Designing a minibinder for ribosomal protein uL18

The target is large ribosomal subunit protein uL18 from the Patescibacteria group.

Target sequence: MKTKNEKRLRRKLRIRAKVSGTKDRPRMAVFRSNTSLYVQMIDDGTGRTLMAASIKGASMVNAKKLGTDIVVLAKKHHIKAVVFDRGGYRYHGVVKVLADAVREGGLLV

Starting binder sequence: EVKIMTLEEMKEMLLEIISDYEDYLENGDDDYDFDFDVDEEDDEDAEEARKILAEYILEQMKELLAAIEQ

This is the structural model for those sequences.
């Protein structure tokens, strides 16, 4: 059977799967690989992706650049707030820098 | 350089990252560092937790890819 930690983690992820975005406060989903950072802003009510951006290099410097630039684009589309969805990543390092850059750029996070 | 993406570029990027996660799950390559939200106190438990998180993230990416294609 599955370990105690595995059961705990699966339960935790089920609770986080309820993160949902709207047109006025879209969900900012973050994905990283060894080589790239990718963000996508989703209106879960309609299933539409409102915008997306990426940057080569999964570094803290690039996370700050990505966060800053996606905020500029979001403001052009009259978006003032997001729901940050870190998924299964630790809220730390690159992911935290990205979220902080979005907040510093003026979106309610 | 930050790239503001078309729908086709979104699909290409998601497929590329999906491929990296599928390779990680199949091969367990130590070169991958995704900074998963796992406790590292027990190596075997941490490795199982990383697989769970990789599978979760992979599923989320596939859902977003399908949504783009509609």

All structures and changes in binding described here come from computation, and none has been measured in the laboratory.

Candidate 1. With the starting binder as the parent, what happens on changing isoleucine 52 to methionine? Ile52, in the binder's second helix, rests against target Glu6. Result: Affinity is expected to stay about the same, so the parent stands. Met52 lies against target Arg11 and Lys12 instead, while nearby salt bridges are both made and broken, perhaps cancelling out.

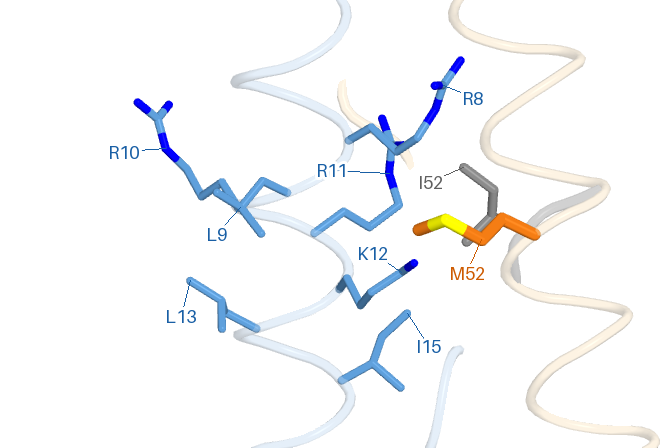
Isoleucine 52 to methionine near target Arg11 and Lys12, with the old side chain gray, the new one orange and target residues blue. Here and below, any dashes link polar atoms that lie close in one sampled model; the description keeps to bonds found in a majority of the models.

Candidate 2. What follows from changing tyrosine 32 to phenylalanine? This binder loop residue touches target Asn34. Result: No real change in affinity is predicted. Phe32 has no lasting contact with the target, but binder Phe34 now meets Asn34, which may make up for it.

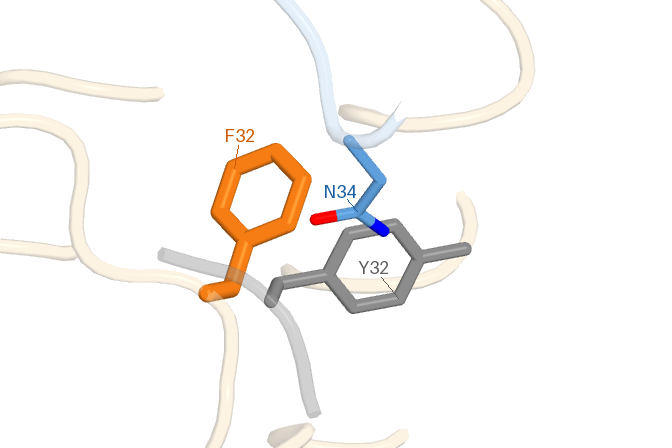
Tyrosine 32 to phenylalanine beside target Asn34.

Candidate 3. In the same loop, how does phenylalanine 36 to arginine fare? Its ring lies against target Tyr89, and its backbone hydrogen-bonds to target Arg90. Result: The substitution is expected to reduce affinity sharply. The binder shifts position, and Arg36 ends up near target Arg32. Losing the aromatic contact and bringing positive charges together probably both contribute.

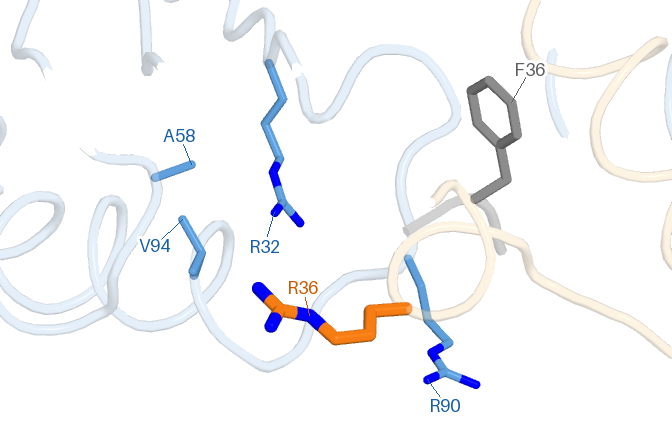
Phenylalanine 36 to arginine near target Arg32 and Arg90, with the old binder overlaid on the new pose.

Candidate 4. What about aspartate 37 to methionine? From the binder's loop, Asp37 forms salt bridges with target Lys12, Arg16 and Arg86, touches Arg90 and shares a backbone hydrogen bond with Gly88. Result: Lower affinity is expected. Met37 keeps only the backbone bond. A neutral side chain likely leaves this cluster of positive charges without its partner.

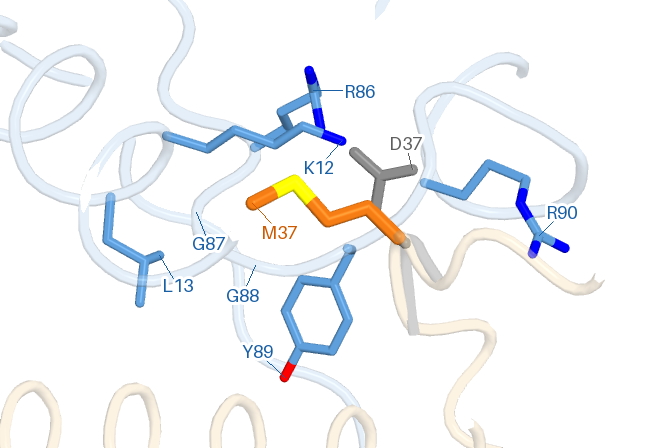
Aspartate 37 to methionine among target Lys12, Arg86, Gly88 and Arg90.

Candidate 5. What does aspartate 39 to glutamate do? In the parent, this loop residue only grazes target Arg8. Result: It is expected to enhance affinity, and the candidate becomes the parent. Glu39 forms a salt bridge with target Lys12, and binder Glu55 gains one with target Arg10. The extra methylene group probably brings the same negative charge within reach of the lysine.

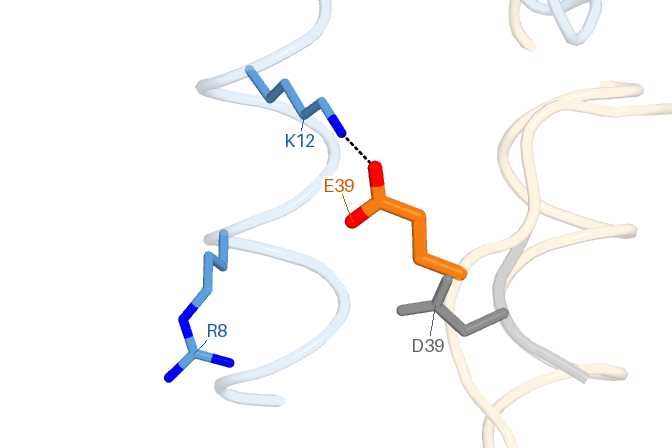
Aspartate 39 to glutamate near target Arg8 and Lys12.

Candidate 6. How does the binder respond to phenylalanine 36 to tryptophan? Phe36 still sits against target Tyr89, its backbone bonded to Arg90. Result: A drop in affinity is predicted. Trp36 preserves those contacts, but binder Met5 and Leu14 lose touch with target Tyr38. The larger ring may disturb how the rest of the binder sits.

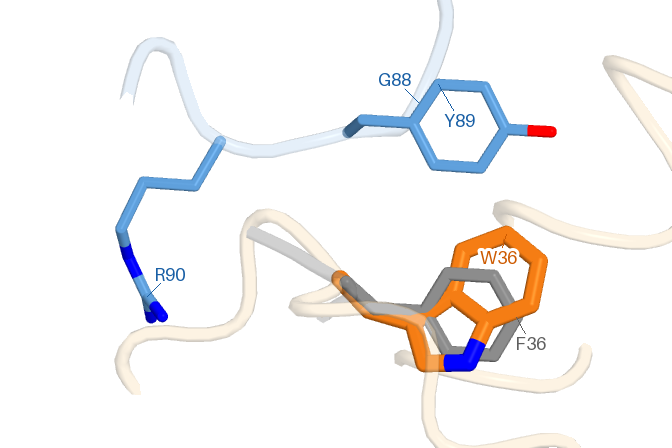
Tryptophan in place of phenylalanine 36, beside target Gly88, Tyr89 and Arg90.

Candidate 7. What is the effect of glutamate 48 to phenylalanine? Glu48, in the binder's second helix, lies close to the similarly charged target Glu6. Result: Expected affinity is essentially unchanged, and the parent stays. Phe48 rests against Glu6, removing the pairing of like charges, so that repulsion may have cost little.

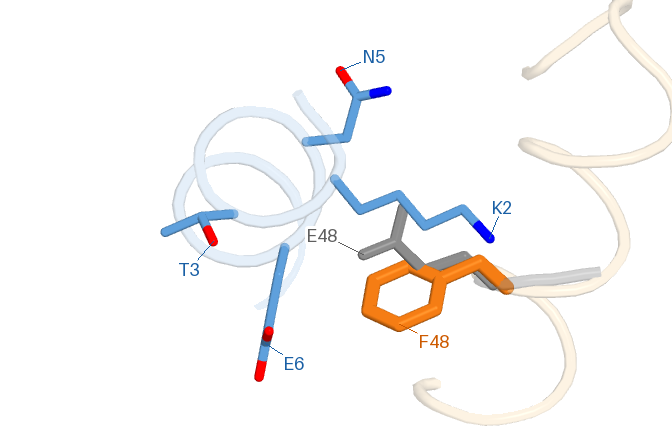
Glutamate 48 to phenylalanine near target Asn5 and Glu6.

Candidate 8. How does aspartate 37 to leucine turn out? In this parent, Asp37 pairs with target Arg16 and Arg86, bonds to the Gly88 backbone and touches Tyr89 and Arg90. Result: This is expected to reduce affinity. Leu37 retains only the Tyr89 contact. As with methionine, a hydrophobic group seems a poor exchange for a carboxylate among arginines.

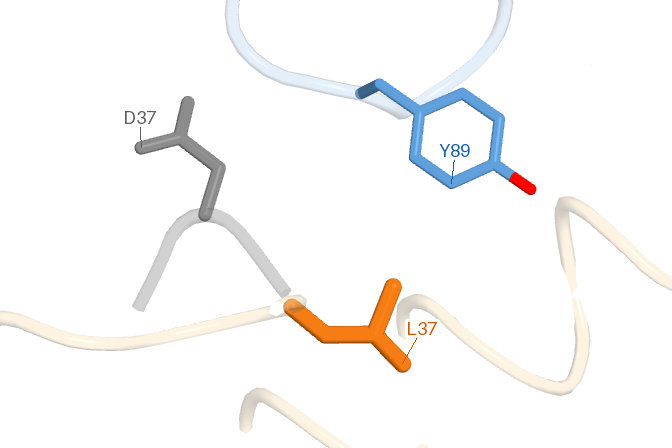
Aspartate 37 to leucine beside target Tyr89, with the old binder overlaid on the new pose.

Candidate 9. Near the end of the binder's second helix, what comes of alanine 67 to leucine? Ala67 just brushes target Gly47. Result: Predicted affinity holds level, and the substitution is not kept. Leu67 makes fuller contact with Gly47, but a glycine at the rim of the interface probably offers little surface to bury.

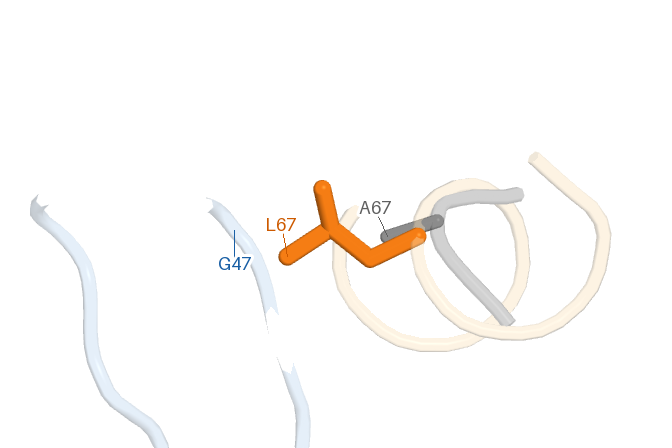
Alanine 67 to leucine beside target Gly47.

Candidate 10. What happens with isoleucine 52 to tryptophan? Binder Ile52 now lies against target Glu6, Leu9 and Arg10. Result: Affinity is expected to remain much as it was. Trp52 meets target Arg11, Lys12, Ile15 and Arg16, while binder Asp37 and Glu39 lose their salt bridges to Arg16 and Lys12. As with methionine, new packing may be offset by lost charge pairs.

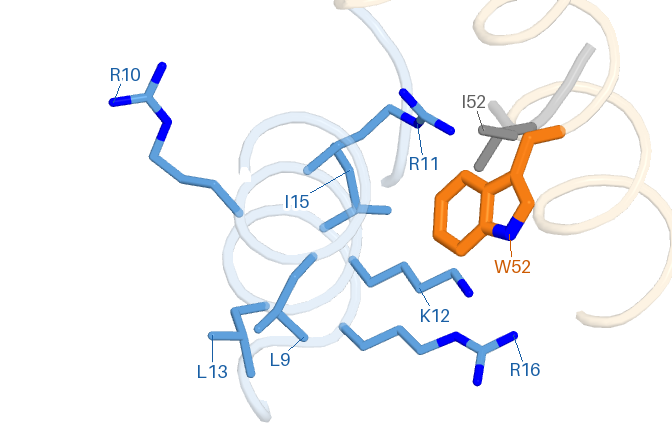
Isoleucine 52 to tryptophan along the target helix from Leu9 to Arg16.

Candidate 11. What results from glutamate 39 to glycine? Binder Glu39 holds a salt bridge with target Lys12. Result: The prediction is for reduced affinity. Gly39 only skims target Arg90, and neighboring binder Val38 loses its backbone hydrogen bond to that arginine. The missing charge is a likely cause, and glycine may also loosen the loop.

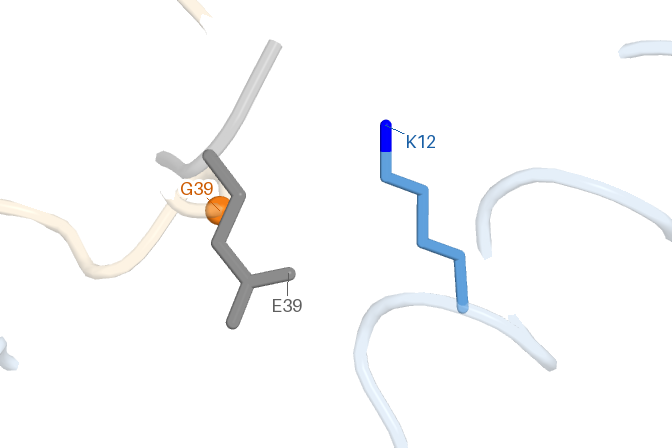
Glutamate 39 to glycine near target Lys12.

Candidate 12. How does leucine 53 to phenylalanine compare with the parent? Leu53, in the binder's second helix, nestles against target Leu9, Leu13 and Gly88. Result: A large loss of affinity is expected. Phe53 touches Ile15 and Gly88 but neither leucine, and the salt bridges to target Lys12 and Arg16 made by binder Glu39 and Asp37 disappear. The rigid ring probably fits poorly here and unsettles the contacts with the target's helix.

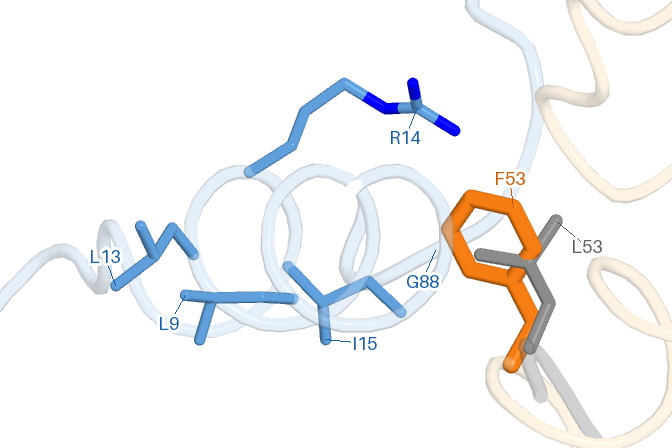
Leucine 53 to phenylalanine among target Leu9, Leu13, Ile15 and Gly88.

Candidate 13. What about glutamate 9 to asparagine? Glu9, in the binder's first helix, makes no consistent contact with the target. Result: Affinity is expected to fall. Asn9 makes none either, and the scattered changes elsewhere give no clear explanation. Asparagine is generally less suited to helices than glutamate, so the effect could arise within the binder.

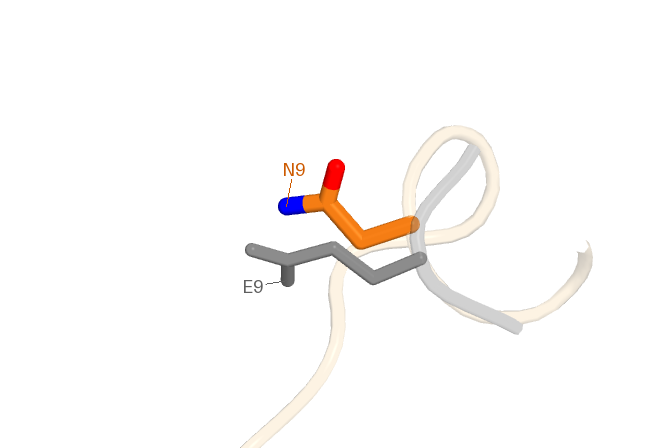
Glutamate 9 to asparagine, with no target residue near enough to show.

Candidate 14. Further along that helix, what does tyrosine 21 to alanine do? Tyr21 hydrogen-bonds to target Tyr89 and to the backbone of target Arg32. Result: It is expected to reduce affinity greatly. Ala21 no longer engages the target, and binder Asp33, Asp37 and Glu39 lose polar contacts too. The tyrosine likely anchors this region, its ring holding the hydroxyl between two target segments.

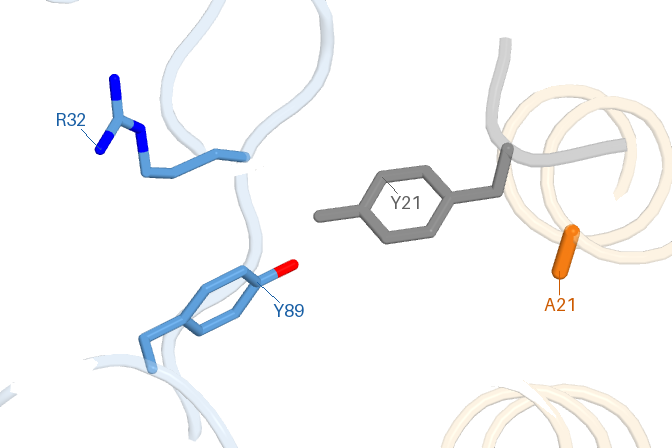
Tyrosine 21 to alanine near target Arg32 and Tyr89.

Candidate 15. What follows from leucine 64 to methionine? From the binder's second helix, Leu64 presses against Phe31, Gln40 and Ile42 on the target's sheet. Result: Predicted affinity declines. Met64 keeps those partners and adds a backbone hydrogen bond to Gln40, so the contacts do not account for the outcome. A flexible, unbranched chain may fill the site less snugly.

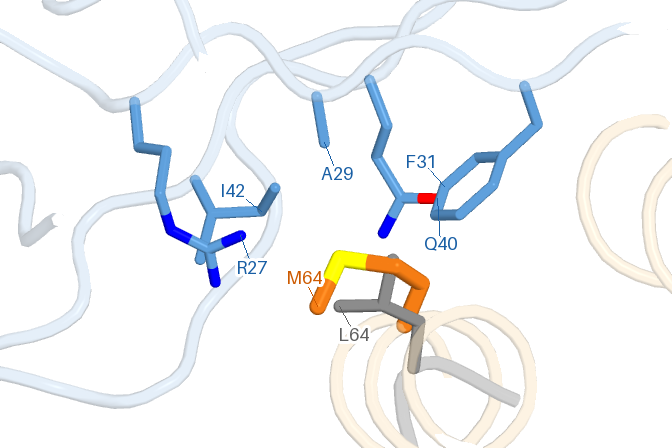
Leucine 64 to methionine against target Phe31, Gln40 and Ile42.

Candidate 16. And leucine 64 to valine? The parent's leucine again starts against target Phe31, Gln40 and Ile42. Result: This too is expected to reduce affinity. Val64 touches Phe31 and Gln40 but falls short of Ile42. Taken with methionine, this suggests that the site favors leucine's particular length and branching.

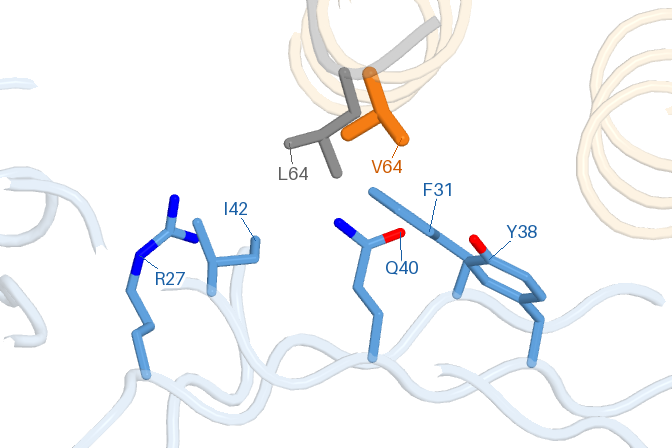
Leucine 64 to valine near target Phe31, Gln40 and Ile42.

Candidate 17. In the binder's first helix, how does isoleucine 17 to phenylalanine fare? Ile17 touches target Ser33 and Tyr38. Result: Enhanced affinity is expected, making this the new parent. Phe17 keeps those contacts and extends to target Phe31, Arg32 and Ser36. The broad ring probably covers surface that isoleucine leaves open, with aromatic neighbors to lean on.

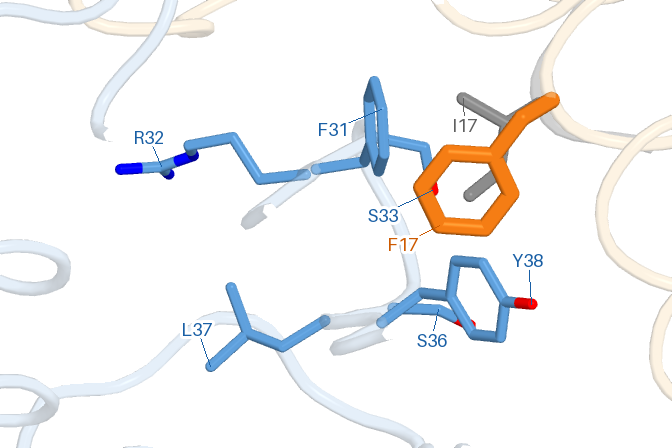
Isoleucine 17 to phenylalanine among target Phe31, Arg32, Ser33, Ser36 and Tyr38.

Candidate 18. What is the effect of aspartate 45 to glutamate? Asp45, early in the binder's second helix, has a backbone hydrogen bond with target Asn5. Result: Little difference in affinity is predicted, so the parent stays. Glu45 hardly reaches Asn5, and binder Glu48 loses a hydrogen bond to target Thr3. These peripheral bonds seem to contribute little.

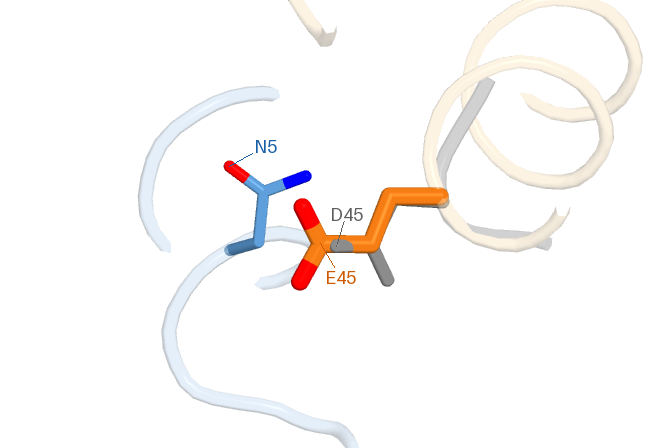
Aspartate 45 to glutamate beside target Asn5.

Candidate 19. What comes of isoleucine 68 to leucine? Near the end of the binder's second helix, Ile68 lightly brushes target Gln40 and Thr49. Result: The substitution is expected to enhance affinity and is kept. Leu68 touches the same residues just as lightly, so the contacts leave the gain unexplained. Leucine's greater preference for helices is one possible reason.

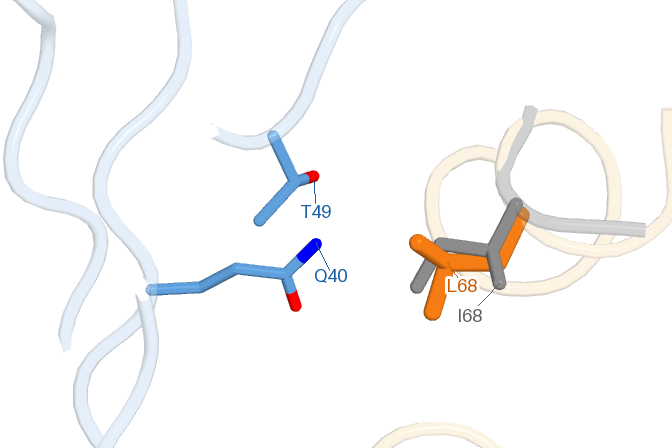
Isoleucine 68 to leucine near target Gln40 and Thr49.

The best design overall is candidate 19, which combines aspartate 39 to glutamate, isoleucine 17 to phenylalanine and isoleucine 68 to leucine. It is predicted to bind far more strongly than the starting binder, and its modelled interface is a confident one.

Final binder sequence: EVKIMTLEEMKEMLLEFISDYEDYLENGDDDYDFDFDVEEEDDEDAEEARKILAEYILEQMKELLAALEQ

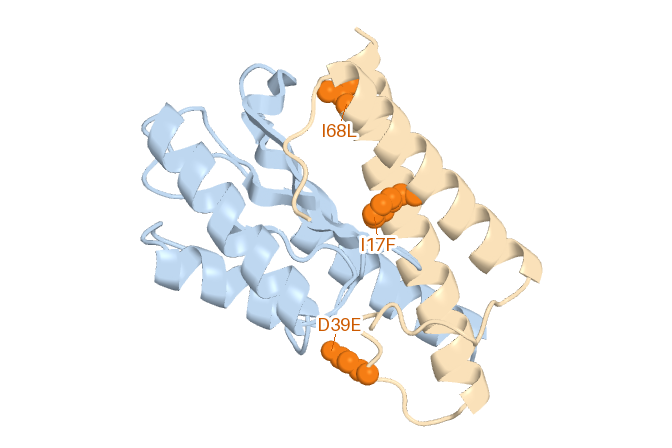
The final complex, with the target pale blue, the binder pale orange and side chains that differ from the start as orange spheres.

What, then, does this target want from a binder? The predictions favor an acidic loop facing its positive charges: aspartate at binder position 37 for target Arg16 and Arg86, and glutamate at 39 for target Arg8 and Lys12. They also favor phenylalanine at 17, across target Phe31 and Tyr38; tyrosine at 21, bonded to target Arg32 and Tyr89; and phenylalanine at 36, against Tyr89. Leucine is preferred at binder 53, against target Leu9 and Leu13, at 64, against the target's sheet, and, for less clear reasons, at 68. Binder residues 2 to 5 also lie along the target, with backbone bonds to its Ala52 and Ser54, though no candidate tests them.

The substitutions tried at binder positions 32, 45, 48, 52 and 67 make little predicted difference, so added contact alone is no guarantee of a gain. The predictions argue most strongly against arginine at 36, phenylalanine at 53 and alanine at 21. They also disfavor removing the charge at 37 or 39, enlarging the ring at 36, putting methionine or valine at 64, and placing asparagine at 9.